# Tuning a minibinder against a pacifastin domain-containing protein

The target is a pacifastin domain-containing protein from Lobosporangium transversale, or possibly one domain of it.

Target sequence: MKPCVVLCTMLVASLAAAYPDYSYKRCIKAYGTSSFACDDLCNTCACAPDGLVSTDQACPPYDFKKCKKVKGIGAWPCNAGNNMCRCAPRGVKILVL

The starting site is a largely hydrophobic helix near the target's N-terminus and the loops flanking it. A 63-residue minibinder meets it with two helices, their connecting loop and a C-terminal tail.

Starting binder: PSFEEIGRERRLRRYRRQKRMFIRIYILLLDKFAPDLSEEERREAIRIASKIIEKILKKKYLN

Co-folded model of the target and the binder:
């Protein structure tokens, strides 16, 4: 098996093992029971037992100023409460933890 | 259906969604980093990776 295929296989296996599962409890702890701005910055999300529910608008390309307006300058919960994120000039940056 | 059966069904649905997602990610990685594979090599790679993904996700969700 070619070295590039081996690396791709190892990468996806590592991602599958480490990928955080959706947790309704964690989502509610991060966002509450009300709606909140989705990670895509243009839809509205809410926690549901089986995952996030959201509006389904086509979002414009990433805009740093809009990100800060919607999410603020500091860190904010992302990925259904599994991560913390921050707006950065070229996109949303996932903070370690 | 029993409460236990409902719980198993929810875990199975999560397993299926995650399996589909990681297989799709793998195919995207192959197409980007191993575009020169023959169709036979590509199918075999996807088959092997699918088995590995299944094993990981069964342990994670289906115990």
């Amino acid at each position: 098996m070619k070295p590039c295929v081996v690396l791709c296989t190892m990468l996806v296996a590592s991602l599958a093992a480490a990928y955080p599962d959706y947790s309704y409890k964690r989502c509610i702890k991060a966002y509450g029971t009300s709606s909140f701005a989705c990670d895509d910055l243009c839809n509205t999300c809410a926690c549901a037992p089986d995952g996030l529910v959201s509006t389904d608008q086509a979002c414009p390309p990433y805009d740093f100023k809009k990100c800060k307006k919607v999410k603020g300058i500091g860190a904010w919960p992302c990925n259904a409460g599994n991560n913390m994120c921050r707006c950065a000039p070229r996109g949303v940056k996932i903070l370690v933890l | 259906p029993s409460f236990e059966e409902i719980g198993r069904e929810r875990r199975l649905r999560r397993y299926r969604r995650q399996k589909r997602m990681f297989i799709r990610i793998y195919i995207l990685l192959l197409d980007k980093f191993a575009p020169d594979l023959s169709e036979e090599e590509r199918r075999e790679a996807i088959r092997i990776a699918s088995k590995i993904i299944e094993k990981i996700l069964k342990k994670k969700y289906l115990n």

All structures and binding outcomes here are computed predictions, with no laboratory measurements behind them. Each mutant is made from the baseline, the best design so far, and compared with it. Residues belong to the binder unless marked as the target's.

## Mutant 1

Problem: Would L37E be preferred over the baseline for engaging the target?

Solution: No, the two are predicted to bind about equally, so the baseline stays. In the connecting loop, L37 rests against target K2 and V5. Glutamate keeps both contacts and adds a salt bridge to that lysine, while I48 reaches target M1. The new charge pair may only repay the cost of shedding water.

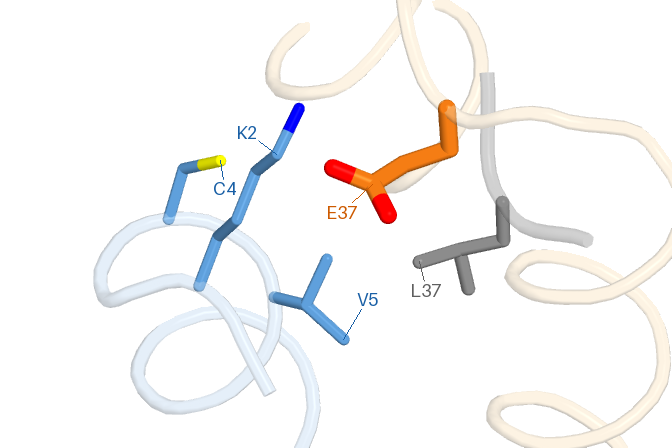
L37E beside target K2, C4 and V5, with the old side chain gray, the new one orange and target residues blue. In every panel, a dashed line is a polar contact in that particular model; the text goes by what most predictions agree on, which may be fewer bonds.

## Mutant 2

Problem: Will K60F let the binder engage the target more strongly?

Solution: No, predicted binding is far weaker, and K60 stays. This tail lysine hydrogen-bonds to the backbone of target A16 and Y19. A phenylalanine side chain cannot make those bonds, which may explain why the mutant has no reliable placement on the target.

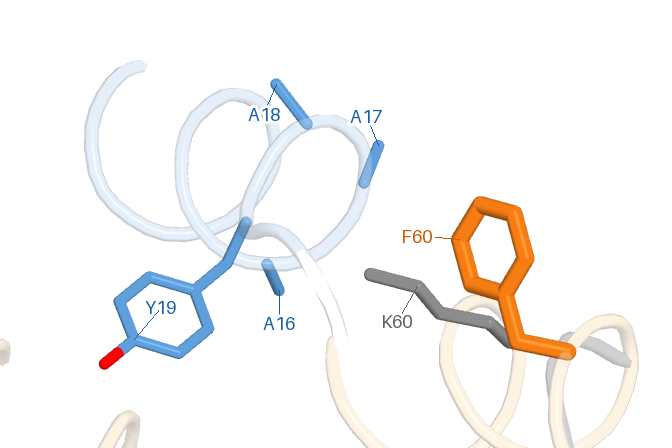
K60F laid onto the earlier design's pose, near target A16, A17, A18 and Y19.

## Mutant 3

Problem: Does R17K/F22H/I56E hurt binding?

Solution: Yes, it is predicted to hurt, and the baseline stands. In helix 1, R17 has no stable contact, while F22 lies against target V12, L15, A16 and Y19. In helix 2, I56 covers target A13, A16 and A17. The mutant's pose is uncertain. More polar side chains plausibly suit this hydrophobic surface poorly, but no single change can be blamed.

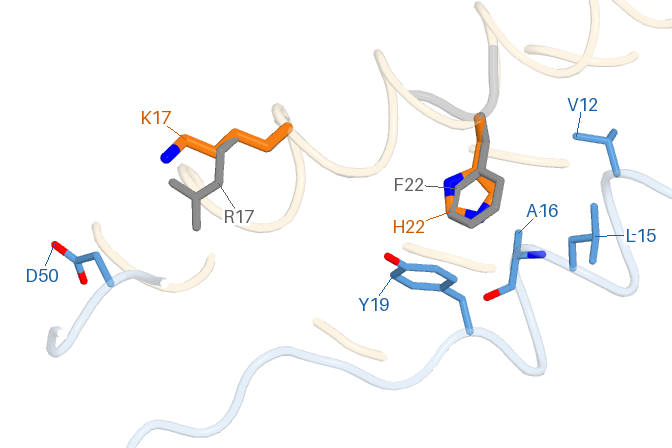
F22H and R17K laid onto the earlier pose, with target V12, L15, A16, Y19 and D50.

## Mutant 4

Problem: Does F3L improve or worsen binding to the target?

Solution: Neither; it looks neutral in the prediction and is not kept. At the start of helix 1, neither side chain holds a lasting target contact, so the interface probably has little to gain or lose.

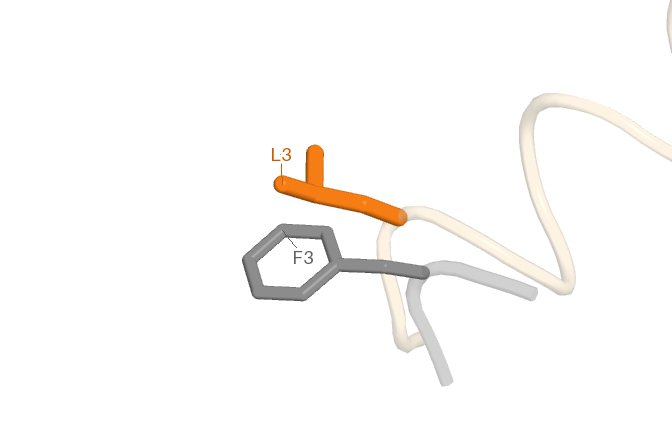
F3L, with the old binder laid onto the new pose and no target residue close enough to draw.

## Mutant 5

Problem: Is R14Y/M21V/E41Q positive, negative or null for affinity?

Solution: Negative, the prediction says, so the baseline stays. R14 in helix 1 and E41 in helix 2 lose their salt bridges to target D21 and K2, respectively, and the new tyrosine only grazes target Y19 and N79. The shorter V21 loses methionine's contact with target Y19, which Q18 also leaves. R10 gains contact with target V53, apparently too little to offset the combined losses.

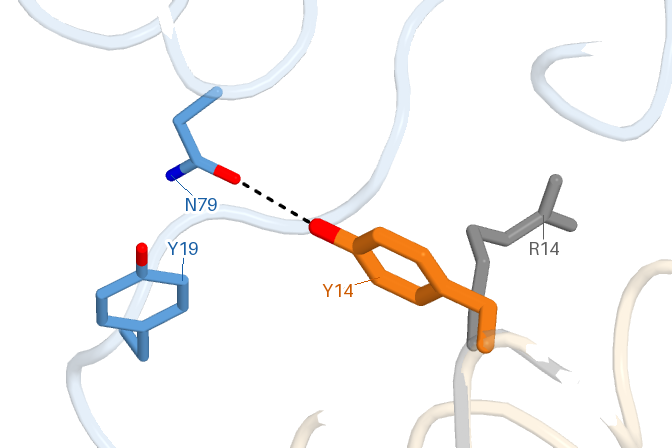
R14Y near target Y19 and N79, with the old binder laid onto the new pose.

## Mutant 6

Problem: If we introduce R13K/Y61R/L62F, does binding go down?

Solution: No, predicted binding rises greatly, and this mutant becomes the baseline. In the tail, Y61 simply leans on target D21. R61 forms a salt bridge with target D50 and a hydrogen bond to the backbone of target P49. It also lies against target Y22, and its own backbone bonds to target D21 and the target Y22 backbone. F62 settles on target Y19, whereas L62 has no steady partner.

Elsewhere, R11 engages target G51 and L52, and K60 replaces M21 against target Y19 while losing its bond to target A16. Position 13 in helix 1 makes no stable contact either way. The tail changes are thus the likelier cause, although none of the three is tested alone.

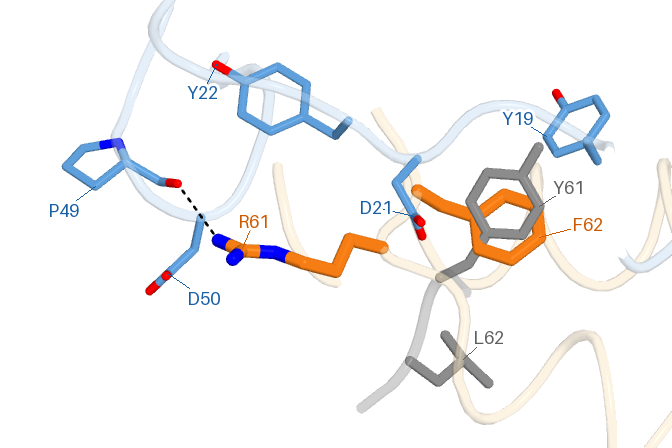
Y61R and L62F with target Y19, D21, Y22, P49 and D50, the old binder laid onto the new pose.

## Mutant 7

Problem: Would F22S be preferred over the baseline for engaging the target?

Solution: Yes, it is predicted to bind better and becomes the baseline. The F22 ring spans target V12, L15, A16 and Y19, whereas serine just brushes target V12 and A16. However, L57 now meets target A16, and K60 forms a salt bridge with target D21. K60 leaves target A17, and N63 loses a hydrogen bond to target N79. Removing bulk may let neighbouring residues settle more favorably, outweighing the lost contacts.

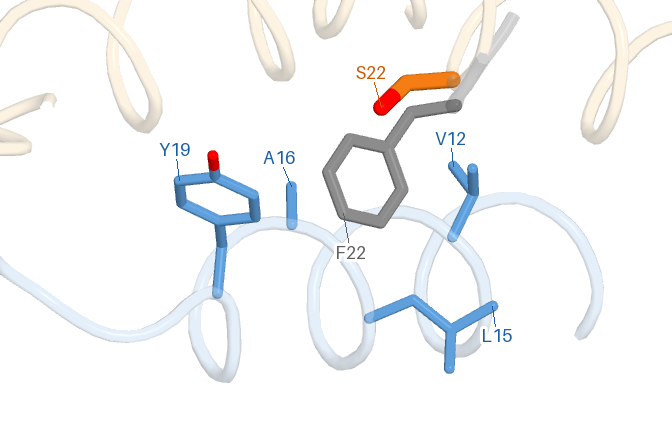
F22S facing target V12, L15, A16 and Y19.

## Mutant 8

Problem: Will E4M/I6R/F62W let the binder engage the target more strongly?

Solution: No, modelled binding is much weaker, and the baseline stands. Early in helix 1, M4 makes fuller contact with target V53 than glutamate does, but R6 trades isoleucine's contact with target D56 for a faint one with target S54. W62 still sits on target Y19, yet R61 loses its packing against target D21 and N63 its backbone bond to target L52. The larger ring may unsettle the tail, though its effect is not isolated.

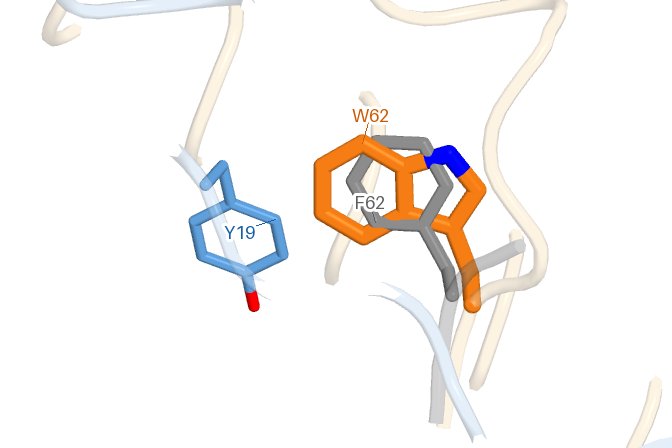
F62W beside target Y19.

## Mutant 9

Problem: Does I25M/L30G/I56E hurt binding?

Solution: Yes, predicted binding suffers badly, and the changes are dropped. In helix 1, I25 skims target V12 and L15, and L30 presses on target V5 and C8. Glycine removes the latter side chain and tends to destabilize helices, while E56 would bring a charge to target A13, A16 and A17. Either could contribute, but there is no dependable pose to inspect.

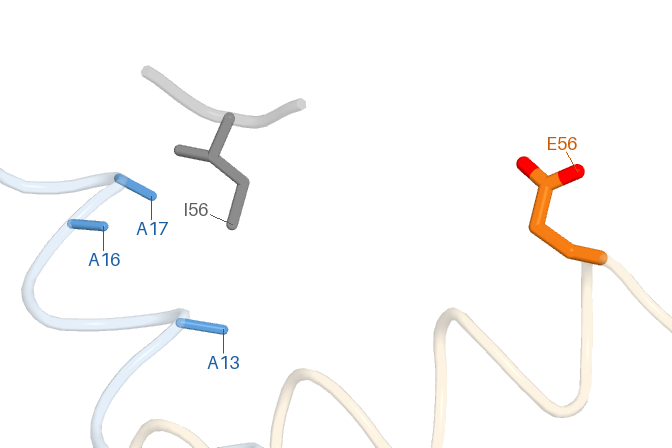
I56E laid onto the earlier pose, opposite target A13, A16 and A17.

## Mutant 10

Problem: Does R61W improve or worsen binding to the target?

Solution: It greatly worsens computed binding, so R61 stays. In the baseline, R61 bonds through its backbone to target D21 and Y22, and through its side chain to the backbone of target P49. With tryptophan, the binder cannot be placed confidently. A rigid ring probably cannot match arginine's reach and hydrogen bonding, which also fits the gain when Y61 is replaced in mutant 6.

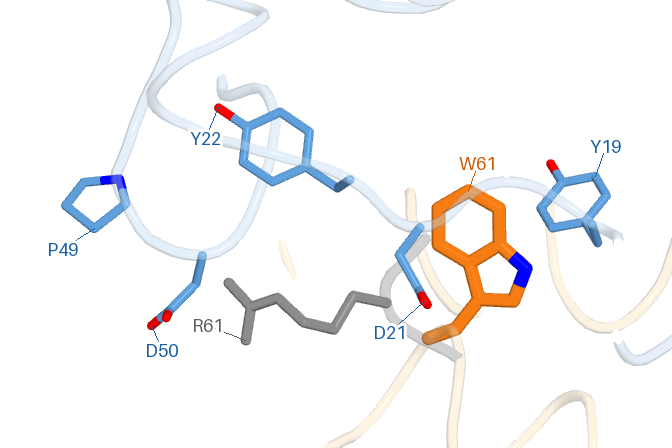
R61W laid onto the earlier pose, among target Y19, D21, Y22, P49 and D50.

## Mutant 11

Problem: Is G7A positive, negative or null for affinity?

Solution: The expected effect is negative, and G7 stays. This helix 1 glycine lightly touches L52 and V53 on a target strand. Alanine rests on target V53, but R11 loses target G51 and L52, and L30 loses target C8. Even a methyl group may be enough to nudge the helix out of position.

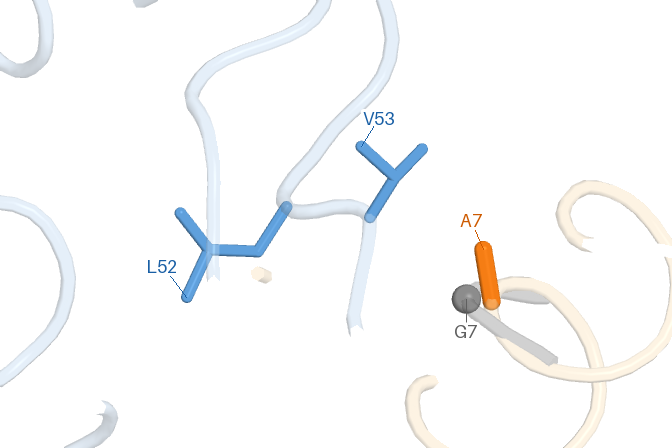
G7A next to target L52 and V53.

## Mutant 12

Problem: If we introduce R11K, does binding go down?

Solution: Yes, predicted binding drops sharply, and R11 stays. From helix 1, arginine lies against target G51 and hydrogen-bonds to the backbone of target L52. Lysine bonds to the backbone of target D50 instead. L57 leaves target A16 and K60 loses its salt bridge to target D21, although D36 gains one to target K2. Since charge is conserved, arginine's length and flat guanidinium group seem to matter.

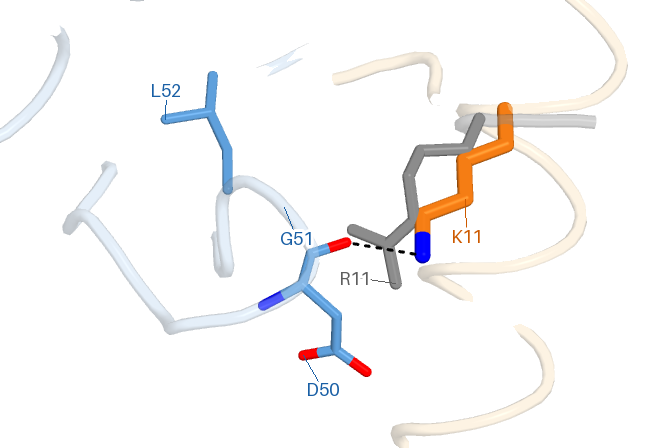
R11K with target D50, G51 and L52.

## Mutant 13

Problem: Would I53L be preferred over the baseline for engaging the target?

Solution: No, the baseline is predicted to bind far better and is retained. Both isomers meet target V12 from helix 2. Farther away, R61 loses its packing against target D21 and N63 its backbone bond to target L52, while K60 regains target A17. Different branching may shift the helix and tail, but the local contacts do not explain so large a loss.

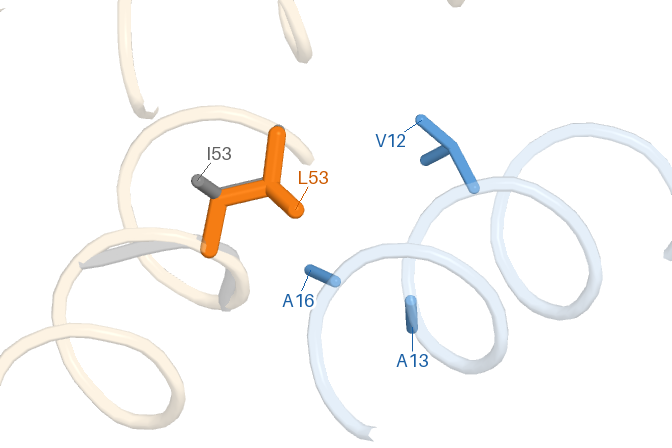
I53L near target V12, A13 and A16.

## Mutant 14

Problem: Will R10Q/S22A/F33M let the binder engage the target more strongly?

Solution: No, it is expected to bind far less strongly, and the baseline stays. All three changes lie in helix 1. Q10 keeps arginine's hydrogen bond to target S54 but loses its salt bridges to target D40 and D56; nearby, I6 and R11 also lose contacts. A22 only grazes target V12, and M33 keeps target C8 while adding target L7. The missing charge is a plausible cause, though it is not tested alone.

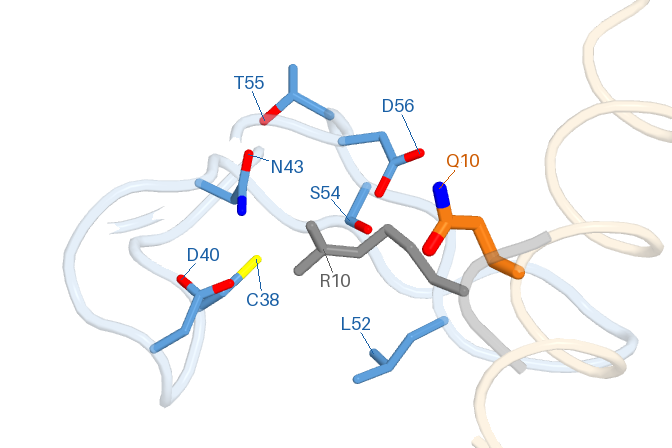
R10Q among target residues including D40, S54 and D56.

## Mutant 15

Problem: Does R11V/S22Y/I53V hurt binding?

Solution: Yes, severely in the prediction, so none of it is kept. V11 cannot make arginine's hydrogen bond to target L52, and V53 scarcely reaches target V12. Y22 restores aromatic contact with target V12, L15 and A16, but L57 loses target A16, reversing a gain seen with F22S. R10 also loses its salt bridge to target D40, while K13 gains one to target D56. Any of the three changes may contribute.

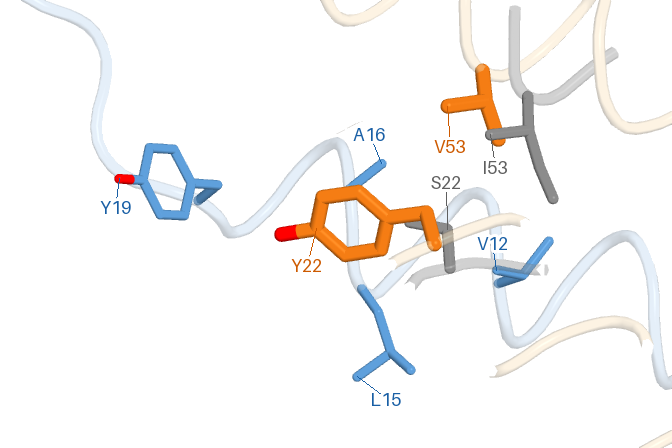
S22Y and I53V with target V12, L15, A16 and Y19.

## Mutant 16

Problem: Does D36S/L37M/F62L improve or worsen binding to the target?

Solution: It makes modelled binding much worse, and the baseline stands. In the connecting loop, position 36 brushes target K2 either way, while M37 keeps target V5 but loses target K2. L62 still meets target Y19, without an aromatic ring. Distant contacts also go, including those of R10 with target D40 and S54. The binder may shift as a whole, but the contacts single out no one change.

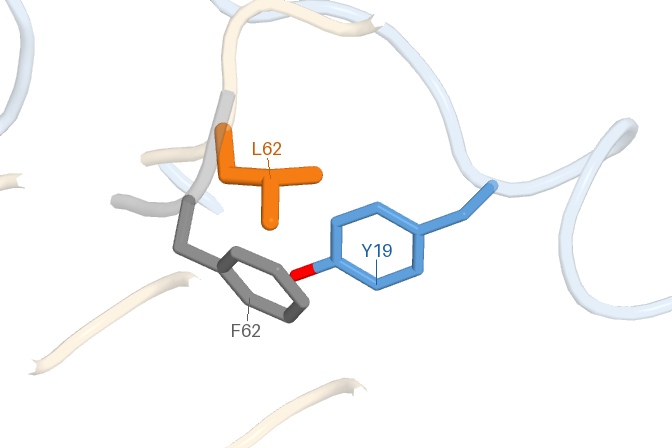
F62L beside target Y19.

## The resulting design

The best design is mutant 7, which carries R13K/F22S/Y61R/L62F. It is predicted to bind far better than the start, with a confidently modelled interface.

Final binder: PSFEEIGRERRLKRYRRQKRMSIRIYILLLDKFAPDLSEEERREAIRIASKIIEKILKKKRFN

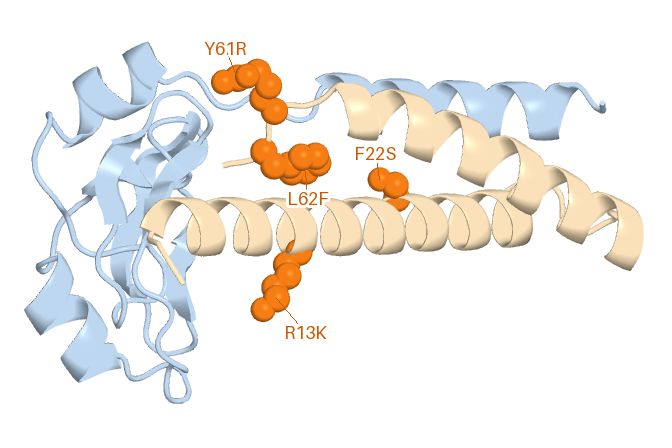
The whole final complex, with the target pale blue, the binder pale orange and the side chains that differ from the start as orange spheres.

## What this target wants from a binder

Along the target helix, the predictions favor a hydrophobic face built from Y26, L29, L30, F33, L37, I53, I56 and L57. Shape appears to matter, since isoleucine beats leucine at 53 and a small serine beats phenylalanine at 22.

Around the target's strand and acidic loops, they favor arginines: R10 for target D40 and D56, R11 for target G51 and L52, and R61 for target D21, Y22 and P49. Glycine at 7 seems to leave room for this approach. K60 pairs with target D21 and bonds to the nearby backbone, F62 covers target Y19, and E41 pairs with target K2.

The predictions argue against aromatic replacements at 60 and 61, lysine at 11 and alanine at 7. On the less direct evidence of combined changes, they also disfavor glutamate at 56, glycine at 30 and loss of the charge at 10.